# Tuning a nanobody against a universal stress protein

The target is a universal stress protein from Pseudomonadota, possibly a single domain of it: MLILLVAVDGSAYSDRALGYAMARVANSREAVELRLLNVQLPLGGVNVKLFISAESQQEYSREQGLEVLAASRERLAQAGIACQHHIGVGDPGQVIADYARSTGCAEVIMGTQGRGALAGAVMGSVAQKVVNLSPVPVVLVK

The starting binder is a 114-residue nanobody: QVQLVETGGGLVQPGGSLRLSCTASGFTIGPSLLTWYRQAPGKQRELVAVIIGAGGRTNYTDSVRGRFTISRDNTKNMVYLQMNSLKPEDTAVYYCNVNLRDSWGQGTQVTVSS

In silico complex, binder last:
Amino acid sequence: MLILLVAVDGSAYSDRALGYAMARVANSREAVELRLLNVQLPLGGVNVKLFISAESQQEYSREQGLEVLAASRERLAQAGIACQHHIGVGDPGQVIADYARSTGCAEVIMGTQGRGALAGAVMGSVAQKVVNLSPVPVVLVK
Amino acid sequence: QVQLVETGGGLVQPGGSLRLSCTASGFTIGPSLLTWYRQAPGKQRELVAVIIGAGGRTNYTDSVRGRFTISRDNTKNMVYLQMNSLKPEDTAVYYCNVNLRDSWGQGTQVTVSS
């Protein structure tokens, strides 16, 4: 069983990365499990965090992450591709690398850029950080 | 485009009540983080009330607890602040915010004066 981690942020870049992973599943002789990961930033502002319990903050982050993953999960379901998903909270590059380490996935698949893509940039900051930190191969999809 | 429009402010005597409304467009309010802030002249904007997530859990700053109630109507895409037992120190421009965006409406003036 190969486990492929797909980082999804709702951008066109992550959509194309998911398409690549789906093609990989379709063409693989080995059984493949896709795991979708969305990373939510921690709630900003110390004042707001003091007004909200840790449990409520976690529930909110999960709800926001599920909203981002909804289209990707539906796309996989329509294609008959089983997946698991996870919502992480923290710095995206760090969380992606940490999740890849803890789950024993074979590789990380992600877009070269994300929601904050800069004109003229070759590779986004999250992608750069994942390449530096990942314990496994990283596939960057344009 | 996300837009926030606050209404419902006015002039009221001490002990009176007002209900502020905030209309949001460009997103769905239900699972959002919704906040009310206020800003008195010459002061920094301060957090007043919060309602968060699908469960609708709330909290308030101490100075308004028991007097103000934040609520929302997901079908109308609106958030409210019911303000009871108003005091002169509640005088401020009130603003709503969604998901801690760095984008603010014009606010609505609340003046509590005899």
């Amino acid at each position: 069983m190969l486990i492929l981690l797909v980082a999804v942020d709702g951008s066109a870049y992550s959509d194309r990365a998911l398409g690549y992973a789906m093609a990989r599943v379709a063409n693989s002789r080995e059984a493949v499990e896709l795991r979708l990961l969305n990373v939510q930033l921690p709630l900003g502002g110390v004042n707001v965090k003091l007004f909200i319990s840790a449990e409520s903050q976690q529930e909110y982050s999960r709800e926001q992450g599920l909203e981002v993953l909804a289209a990707s999960r539906e796309r996989l379901a329509q294609a008959g591709i089983a997946c698991q998903h996870h919502i992480g909270v923290g710095d995206p590059g760090q969380v992606i690398a940490d999740y890849a380490r803890s789950t024993g996935c074979a590789e990380v698949i992600m877009g070269t850029q994300g929601r904050g893509a800069l004109a003229g940039a070759v590779m986004g900051s999250v992608a750069q950080k994942v390449v530096n930190l990942s314990p496994v191969p990283v596939v960057l999809v344009k | 485009q996300v837009q926030l429009v606050e209404t419902g402010g006015g002039l009221v005597q001490p002990g009176g009540s007002l209900r502020l409304s905030c209309t949001a467009s460009g997103f769905t309010i239900g699972p959002s983080l919704l906040t009310w802030y206020r800003q008195a002249p010459g002061k920094q904007r301060e957090l007043v009330a919060v309602i968060i997530g699908a469960g609708g859990r709330t909290n308030y700053t101490d100075s308004v607890r028991g007097r103000f109630t934040i609520s929302r109507d997901n079908t109308k895409n609106m958030v409210y602040l019911q303000m009871n037992s108003l005091k002169p120190e509640d005088t401020a421009v009130y603003y709503c915010n969604v998901n801690l965006r760095d984008s603010w409406g014009q606010g609505t003036q609340v003046t509590v004066s005899s």

The site on the target combines helical residues (Val48, Phe51, Ser56, Glu59, Tyr60, Glu63, Gln64 and Glu67) with loop residues (Leu43, Gly44 and Ile52). The nanobody meets it with all three CDR loops and part of its framework. Numbering is sequential along each chain, with no antibody scheme.

All structures and binding outcomes here are computer predictions, and none is measured. Each round makes one substitution in the best design so far and is judged against that design.

## Round 1: P31T

Problem: What happens when the binder's Pro31, in CDR1, becomes threonine?

Solution: The substitution is predicted to be harmless, but brings no gain, so proline stays. Pro31 hydrogen-bonds through its backbone to the target's Gln64. Threonine also bonds to Gln64 and rests against Glu63, while the binder's Arg57 loses its salt bridge to the target's Glu59. These changes may cancel out.

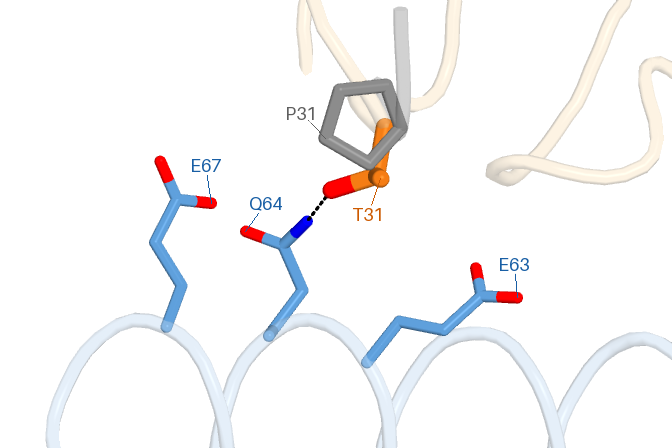
P31T near the target's Glu63, Gln64 and Glu67, with the old side chain gray, the new one orange and target residues blue. The close-ups each come from a single predicted structure, whose polar contacts are dashed; the text counts only contacts that most of the models share.

## Round 2: G53E

Problem: How does glutamate fare in place of the binder's Gly53, in CDR2?

Solution: Predicted affinity decreases sharply, and glycine stays. Gly53 only grazes the target's Tyr60 and Glu63, and the variant has no reliable modelled pose. Crowding or repulsion from Glu63 could be responsible.

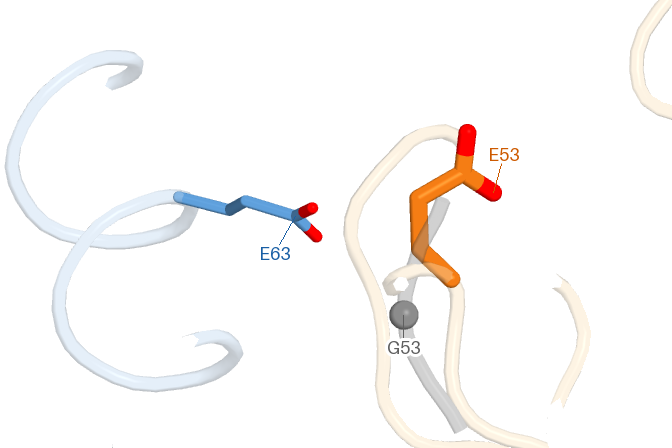
G53E beside the target's Glu63.

## Round 3: A54K

Problem: What does lysine do in place of the binder's Ala54, in CDR2?

Solution: Predicted affinity holds steady, so alanine remains. Both residues make a backbone hydrogen bond to the target's Glu63. Lysine also lies against that glutamate, but forms no salt bridge with it.

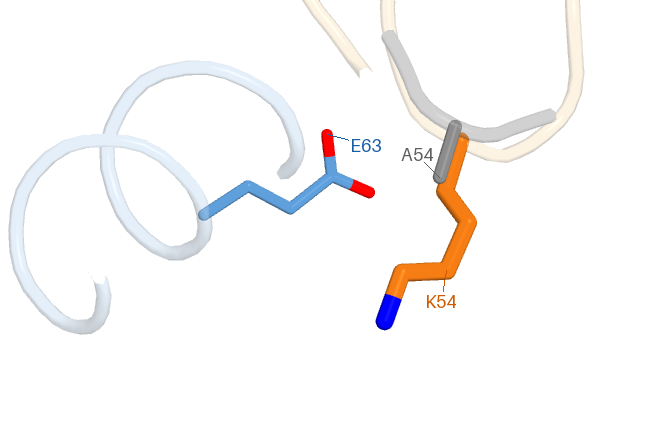
A54K with the target's Glu63.

## Round 4: G53Y

Problem: And if the binder's Gly53 becomes tyrosine?

Solution: This is predicted to be very harmful and is discarded. Glycine's light touch on the target's Tyr60 and Glu63 again gives way to an uncertain pose. Since neutral and acidic replacements both fare badly, the likelier issue is space, or a backbone shape that needs glycine.

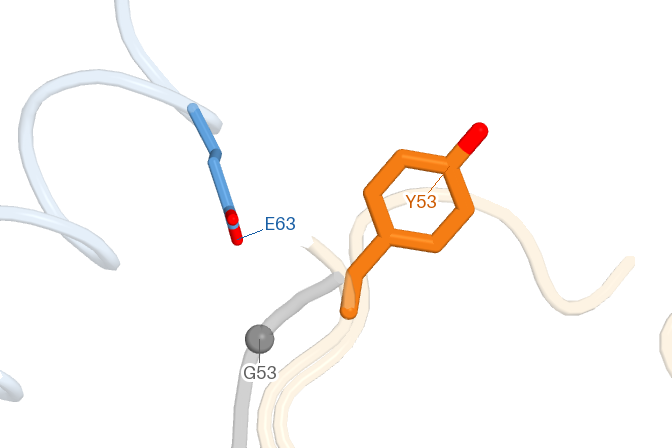
G53Y next to the target's Glu63.

## Round 5: G55R

Problem: What follows from swapping the binder's Gly55, in CDR2, for arginine?

Solution: The substitution is predicted to stabilize the complex and is carried forward. Glycine has no consistent contact, whereas arginine forms a salt bridge with the target's Glu59. That charge pairing probably outweighs the loss of a hydrogen bond between the binder's Arg57 and the target's Ser56.

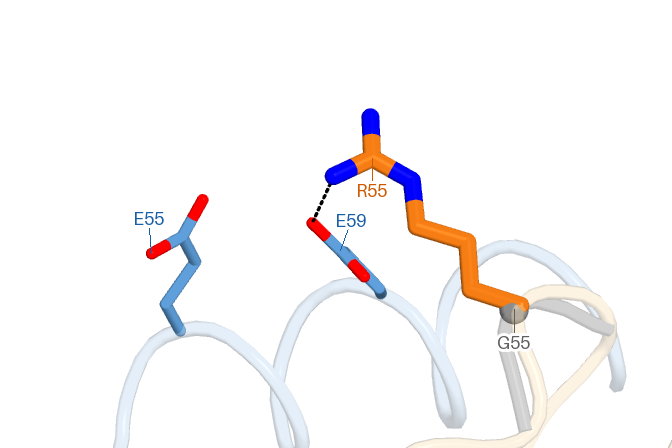
G55R with the target's Glu55 and Glu59.

## Round 6: L33I

Problem: Does it matter whether the binder's residue 33, in CDR1, is leucine or isoleucine?

Solution: Predicted affinity is essentially unchanged, and leucine is retained. Leu33 sits against the target's Leu43, Ile52 and Tyr60, and isoleucine keeps all but Ile52. The binder's Arg57 also gains contact with the target's Ser56. Either isomer seems to suit this hydrophobic patch.

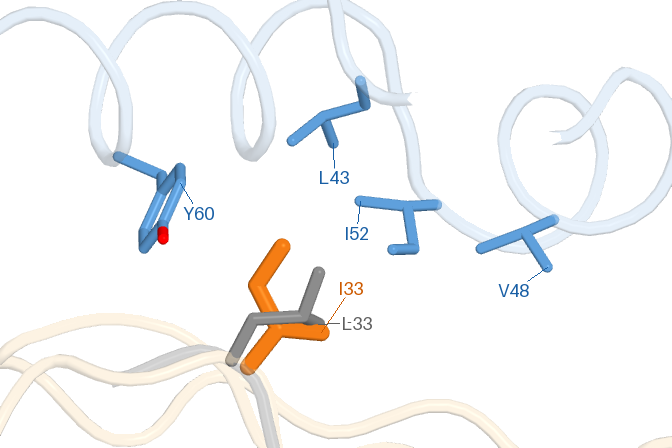
L33I among the target's Leu43, Val48, Ile52 and Tyr60.

## Round 7: N59V

Problem: What is the effect of valine at the binder's Asn59, in CDR2?

Solution: It is predicted to be harmful, so asparagine stays. Asn59 both leans on the target's Phe51 and hydrogen-bonds to its backbone. Valine keeps the packing, but its side chain cannot make that bond, which likely explains the cost. Elsewhere, the binder's Val50 loses Phe51 and its Leu100 gains the target's Gly44.

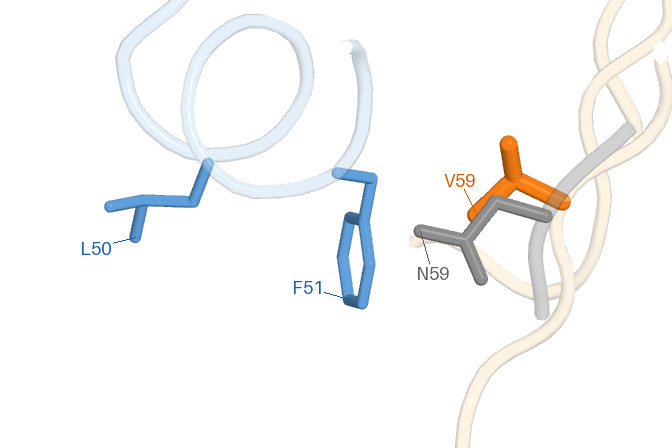
N59V near the target's Leu50 and Phe51.

## Round 8: R55K

Problem: How does lysine compare with the binder's new Arg55?

Solution: The exchange is predicted to be harmless, with no advantage, and arginine remains. Lysine makes the same salt bridge to the target's Glu59. This suggests that a positive charge on a long side chain is what counts.

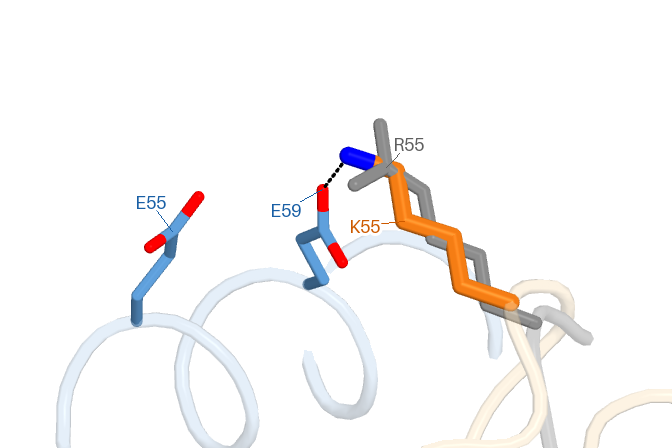
R55K with the target's Glu55 and Glu59.

## Round 9: P31G

Problem: What if the binder's Pro31 becomes glycine?

Solution: Predicted affinity barely moves, and proline stays. The backbone hydrogen bond to the target's Gln64 disappears, and glycine just brushes Tyr60 and Glu63. Neither that bond nor the proline ring appears essential in this design.

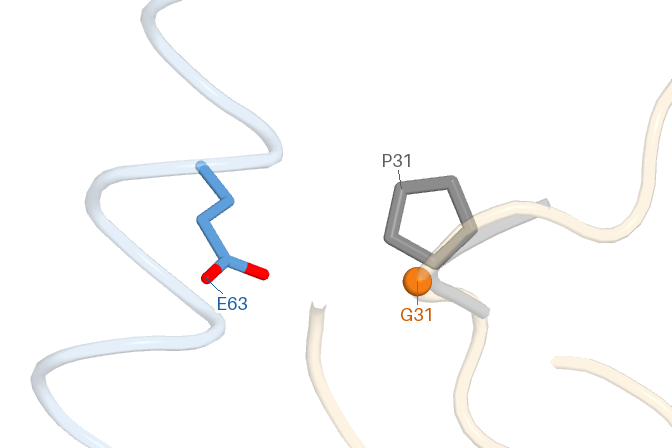
P31G near the target's Glu63.

## Round 10: I52S

Problem: How does the complex respond to serine at the binder's Ile52, in CDR2?

Solution: The substitution is predicted to destabilize it severely and is dropped. The binder's isoleucine nestles against the target's Ile52, Ser56 and Tyr60. With serine, no pose is dependable. A small polar side chain probably leaves this largely hydrophobic surface uncovered.

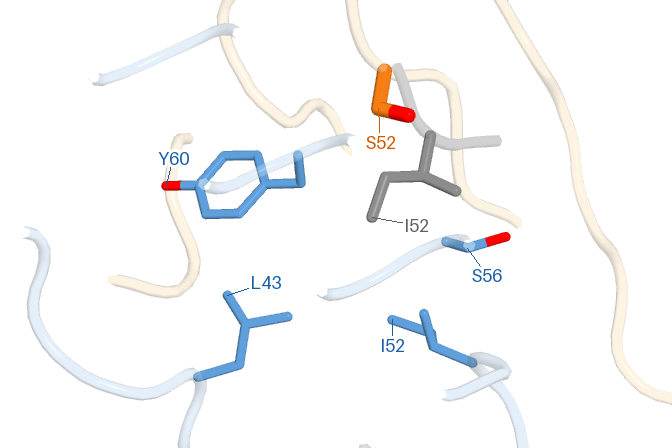
I52S facing the target's Leu43, Ile52, Ser56 and Tyr60.

## Round 11: A54I

Problem: What does isoleucine do at the binder's Ala54?

Solution: It is predicted to be harmless but no better, so alanine stays. Like lysine, isoleucine preserves the backbone hydrogen bond to the target's Glu63 and adds packing there. The binder's Pro31 loses its bond to the target's Gln64. Position 54 seems to work through its backbone, leaving the side chain free to vary.

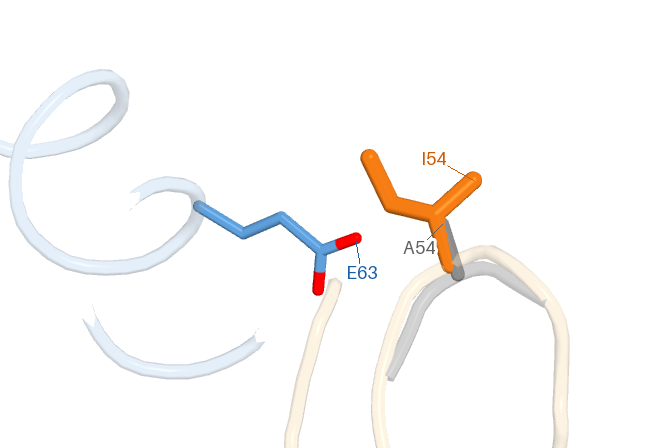
A54I beside the target's Glu63.

## Round 12: I52L

Problem: What happens when the binder's Ile52 becomes leucine?

Solution: Predicted affinity decreases, though less than with serine, and isoleucine is kept. Leucine still touches the target's Ser56 and Tyr60 but misses its Ile52. The two isomers are similarly hydrophobic, so the position of the branch seems to matter too.

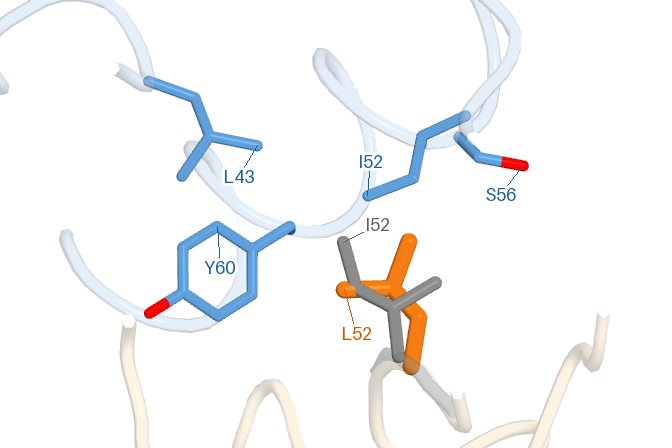
I52L facing the target's Leu43, Ile52, Ser56 and Tyr60.

## Round 13: N59W

Problem: How does tryptophan fare at the binder's Asn59?

Solution: It is predicted to be strongly harmful, and asparagine remains. Asn59's packing and hydrogen bond with the target's Phe51 give way to a complex that cannot be modelled with confidence. Like valine, tryptophan probably cannot reproduce that bond, and its bulk may add a clash.

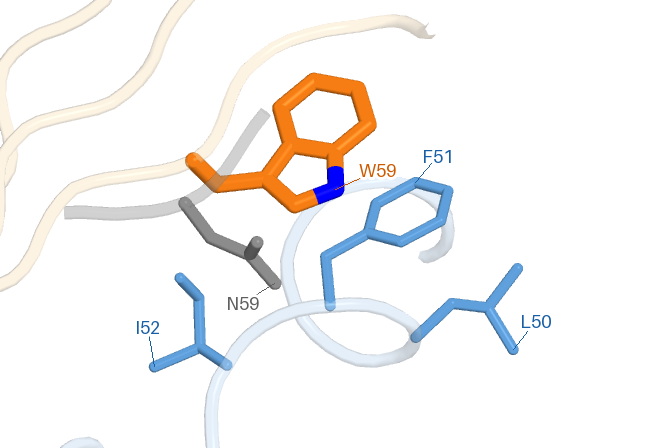
N59W near the target's Leu50, Phe51 and Ile52.

## Round 14: V50L

Problem: What comes of changing the binder's Val50, in CDR2, to leucine?

Solution: Predicted affinity increases, and Leu50 joins Arg55 in the best design so far. Valine touches the target's Phe51 and Ile52, while leucine touches only Ile52. The binder's framework Leu47 also loses the target's Val48. These contacts do not explain the gain, though the longer side chain may fit more snugly.

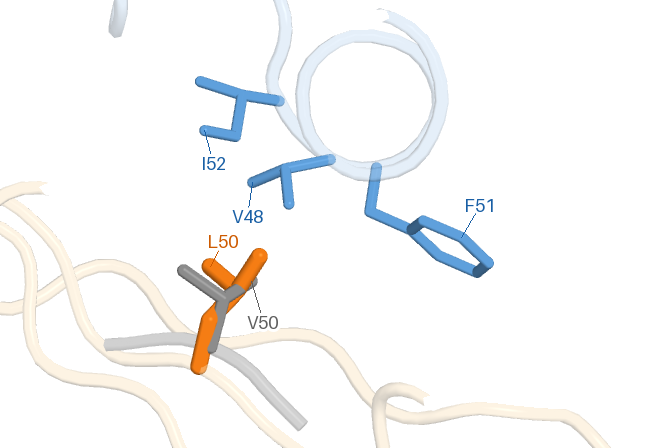
V50L with the target's Val48, Phe51 and Ile52.

## Round 15: L33F

Problem: What is the effect of phenylalanine at the binder's Leu33?

Solution: The substitution is predicted to destabilize the complex greatly, so leucine stays. Leu33 now contacts the target's Ile52 and Tyr60, and phenylalanine adds Leu43 and Val48. The binder's Arg57 even gains a hydrogen bond to the target's Ser56 and a salt bridge to its Glu59. The added contacts leave the drop unexplained, but the ring may strain a space that suits leucine and isoleucine.

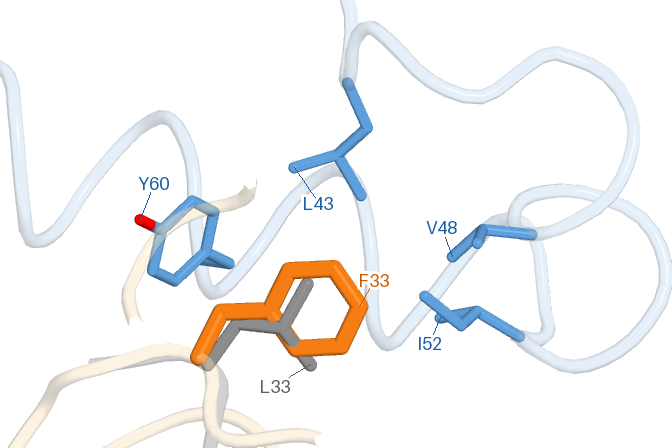
L33F among the target's Leu43, Val48, Ile52 and Tyr60.

## Round 16: P31I

Problem: How does isoleucine do at the binder's Pro31?

Solution: It is predicted to be helpful and is carried forward. Isoleucine keeps proline's backbone hydrogen bond to the target's Gln64 and adds packing against Glu63 and Glu67, presumably along their nonpolar stems. Neither threonine nor glycine packs against Glu67, so the wider coverage may account for the gain.

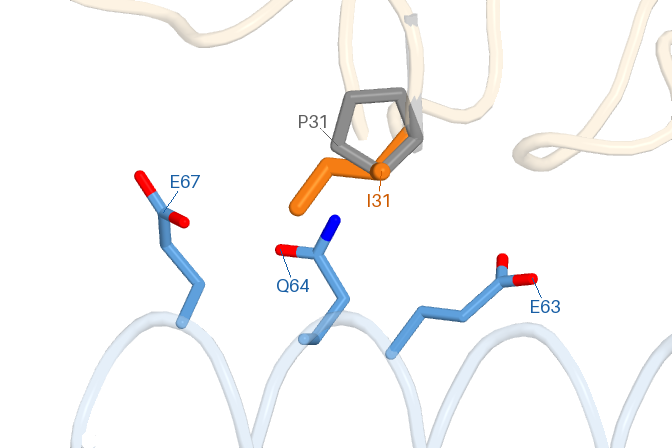
P31I with the target's Glu63, Gln64 and Glu67.

## Round 17: S32L

Problem: What if the binder's Ser32, in CDR1, becomes leucine?

Solution: Predicted affinity decreases steeply, and serine is retained. Both residues only skim the target's Tyr60 and Gln64. However, two nearby hydrogen bonds vanish: binder Thr28 to target Glu67, and the binder's Ile31 backbone to target Gln64. The larger side chain may push CDR1 out of place.

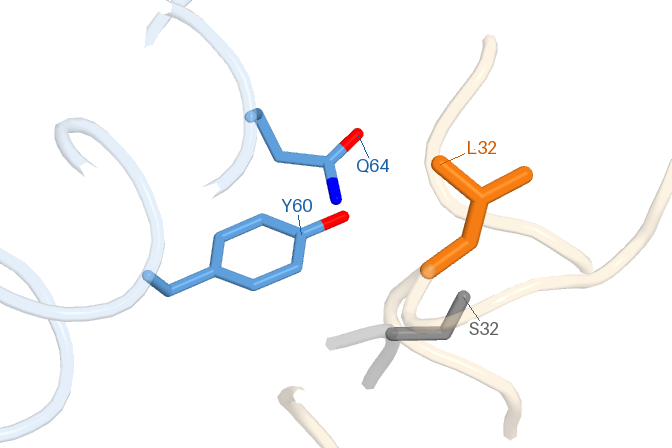
S32L near the target's Tyr60 and Gln64.

## Round 18: L100I

Problem: How does isoleucine compare with the binder's Leu100, in CDR3?

Solution: The substitution is predicted to be very harmful, so leucine stays. Both residues rest on the target's Val48, and the differences lie elsewhere. The binder's Leu50 gains the target's Phe51, and its Arg57 forms a salt bridge with the target's Glu55, but the same two CDR1 hydrogen bonds are lost as in round 17. Branching closer to the backbone may shift how the whole nanobody sits.

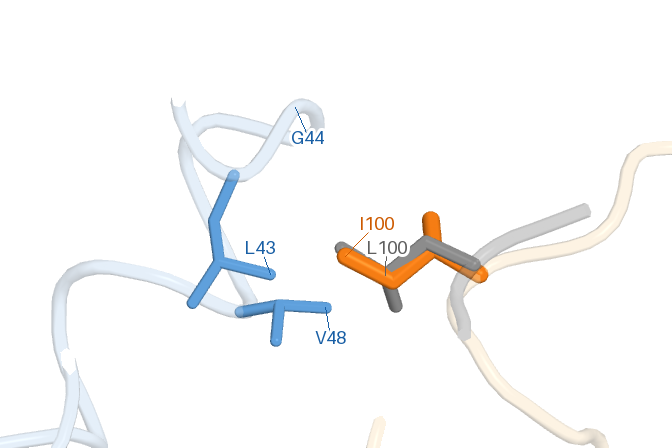
L100I with the target's Leu43, Gly44 and Val48.

## The final design

The best design overall comes from round 16 and carries G55R, V50L and P31I. Its predicted binding is far better than that of the starting design, and its interface is modelled with confidence.

Final sequence: QVQLVETGGGLVQPGGSLRLSCTASGFTIGISLLTWYRQAPGKQRELVALIIGARGRTNYTDSVRGRFTISRDNTKNMVYLQMNSLKPEDTAVYYCNVNLRDSWGQGTQVTVSS

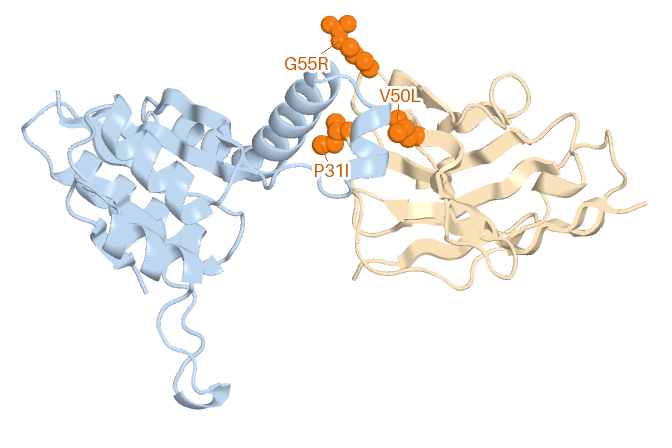
The final complex, with the target pale blue, the binder pale orange and the side chains that differ from the start as orange spheres.

## What this target wants from a binder

The predictions favor closely fitted aliphatic side chains over the target's hydrophobic patch. The binder's Leu33 and Ile52 cover the target's Ile52 and Tyr60, with binder Leu50 also on that isoleucine and Leu100 on the target's Val48. Position 33 accepts either leucine or isoleucine, but 52 prefers isoleucine, and 50 and 100 prefer leucine among the residues tried. Binder Leu47 contacts the target's Phe51, and Asn99 hydrogen-bonds to its Tyr60, though neither was varied.

Around that patch, the predictions favor arginine or lysine at binder position 55 to pair with the target's Glu59, and asparagine at 59 to bond with the backbone of the target's Phe51. Isoleucine at 31 covers the target's Glu63 and Glu67, supported by the binder's untested Thr28 bonding to Glu67. Position 54 bonds to Glu63 through its backbone and tolerates varied side chains.

The changes to avoid, by these predictions, are added bulk at the binder's Gly53 or Ser32, large rings at 33 or 59, a small polar residue at 52, and loss of the Asn59 hydrogen bond. Even swaps between leucine and isoleucine are disfavored at 52 and 100, and extra contacts alone do not promise higher predicted affinity.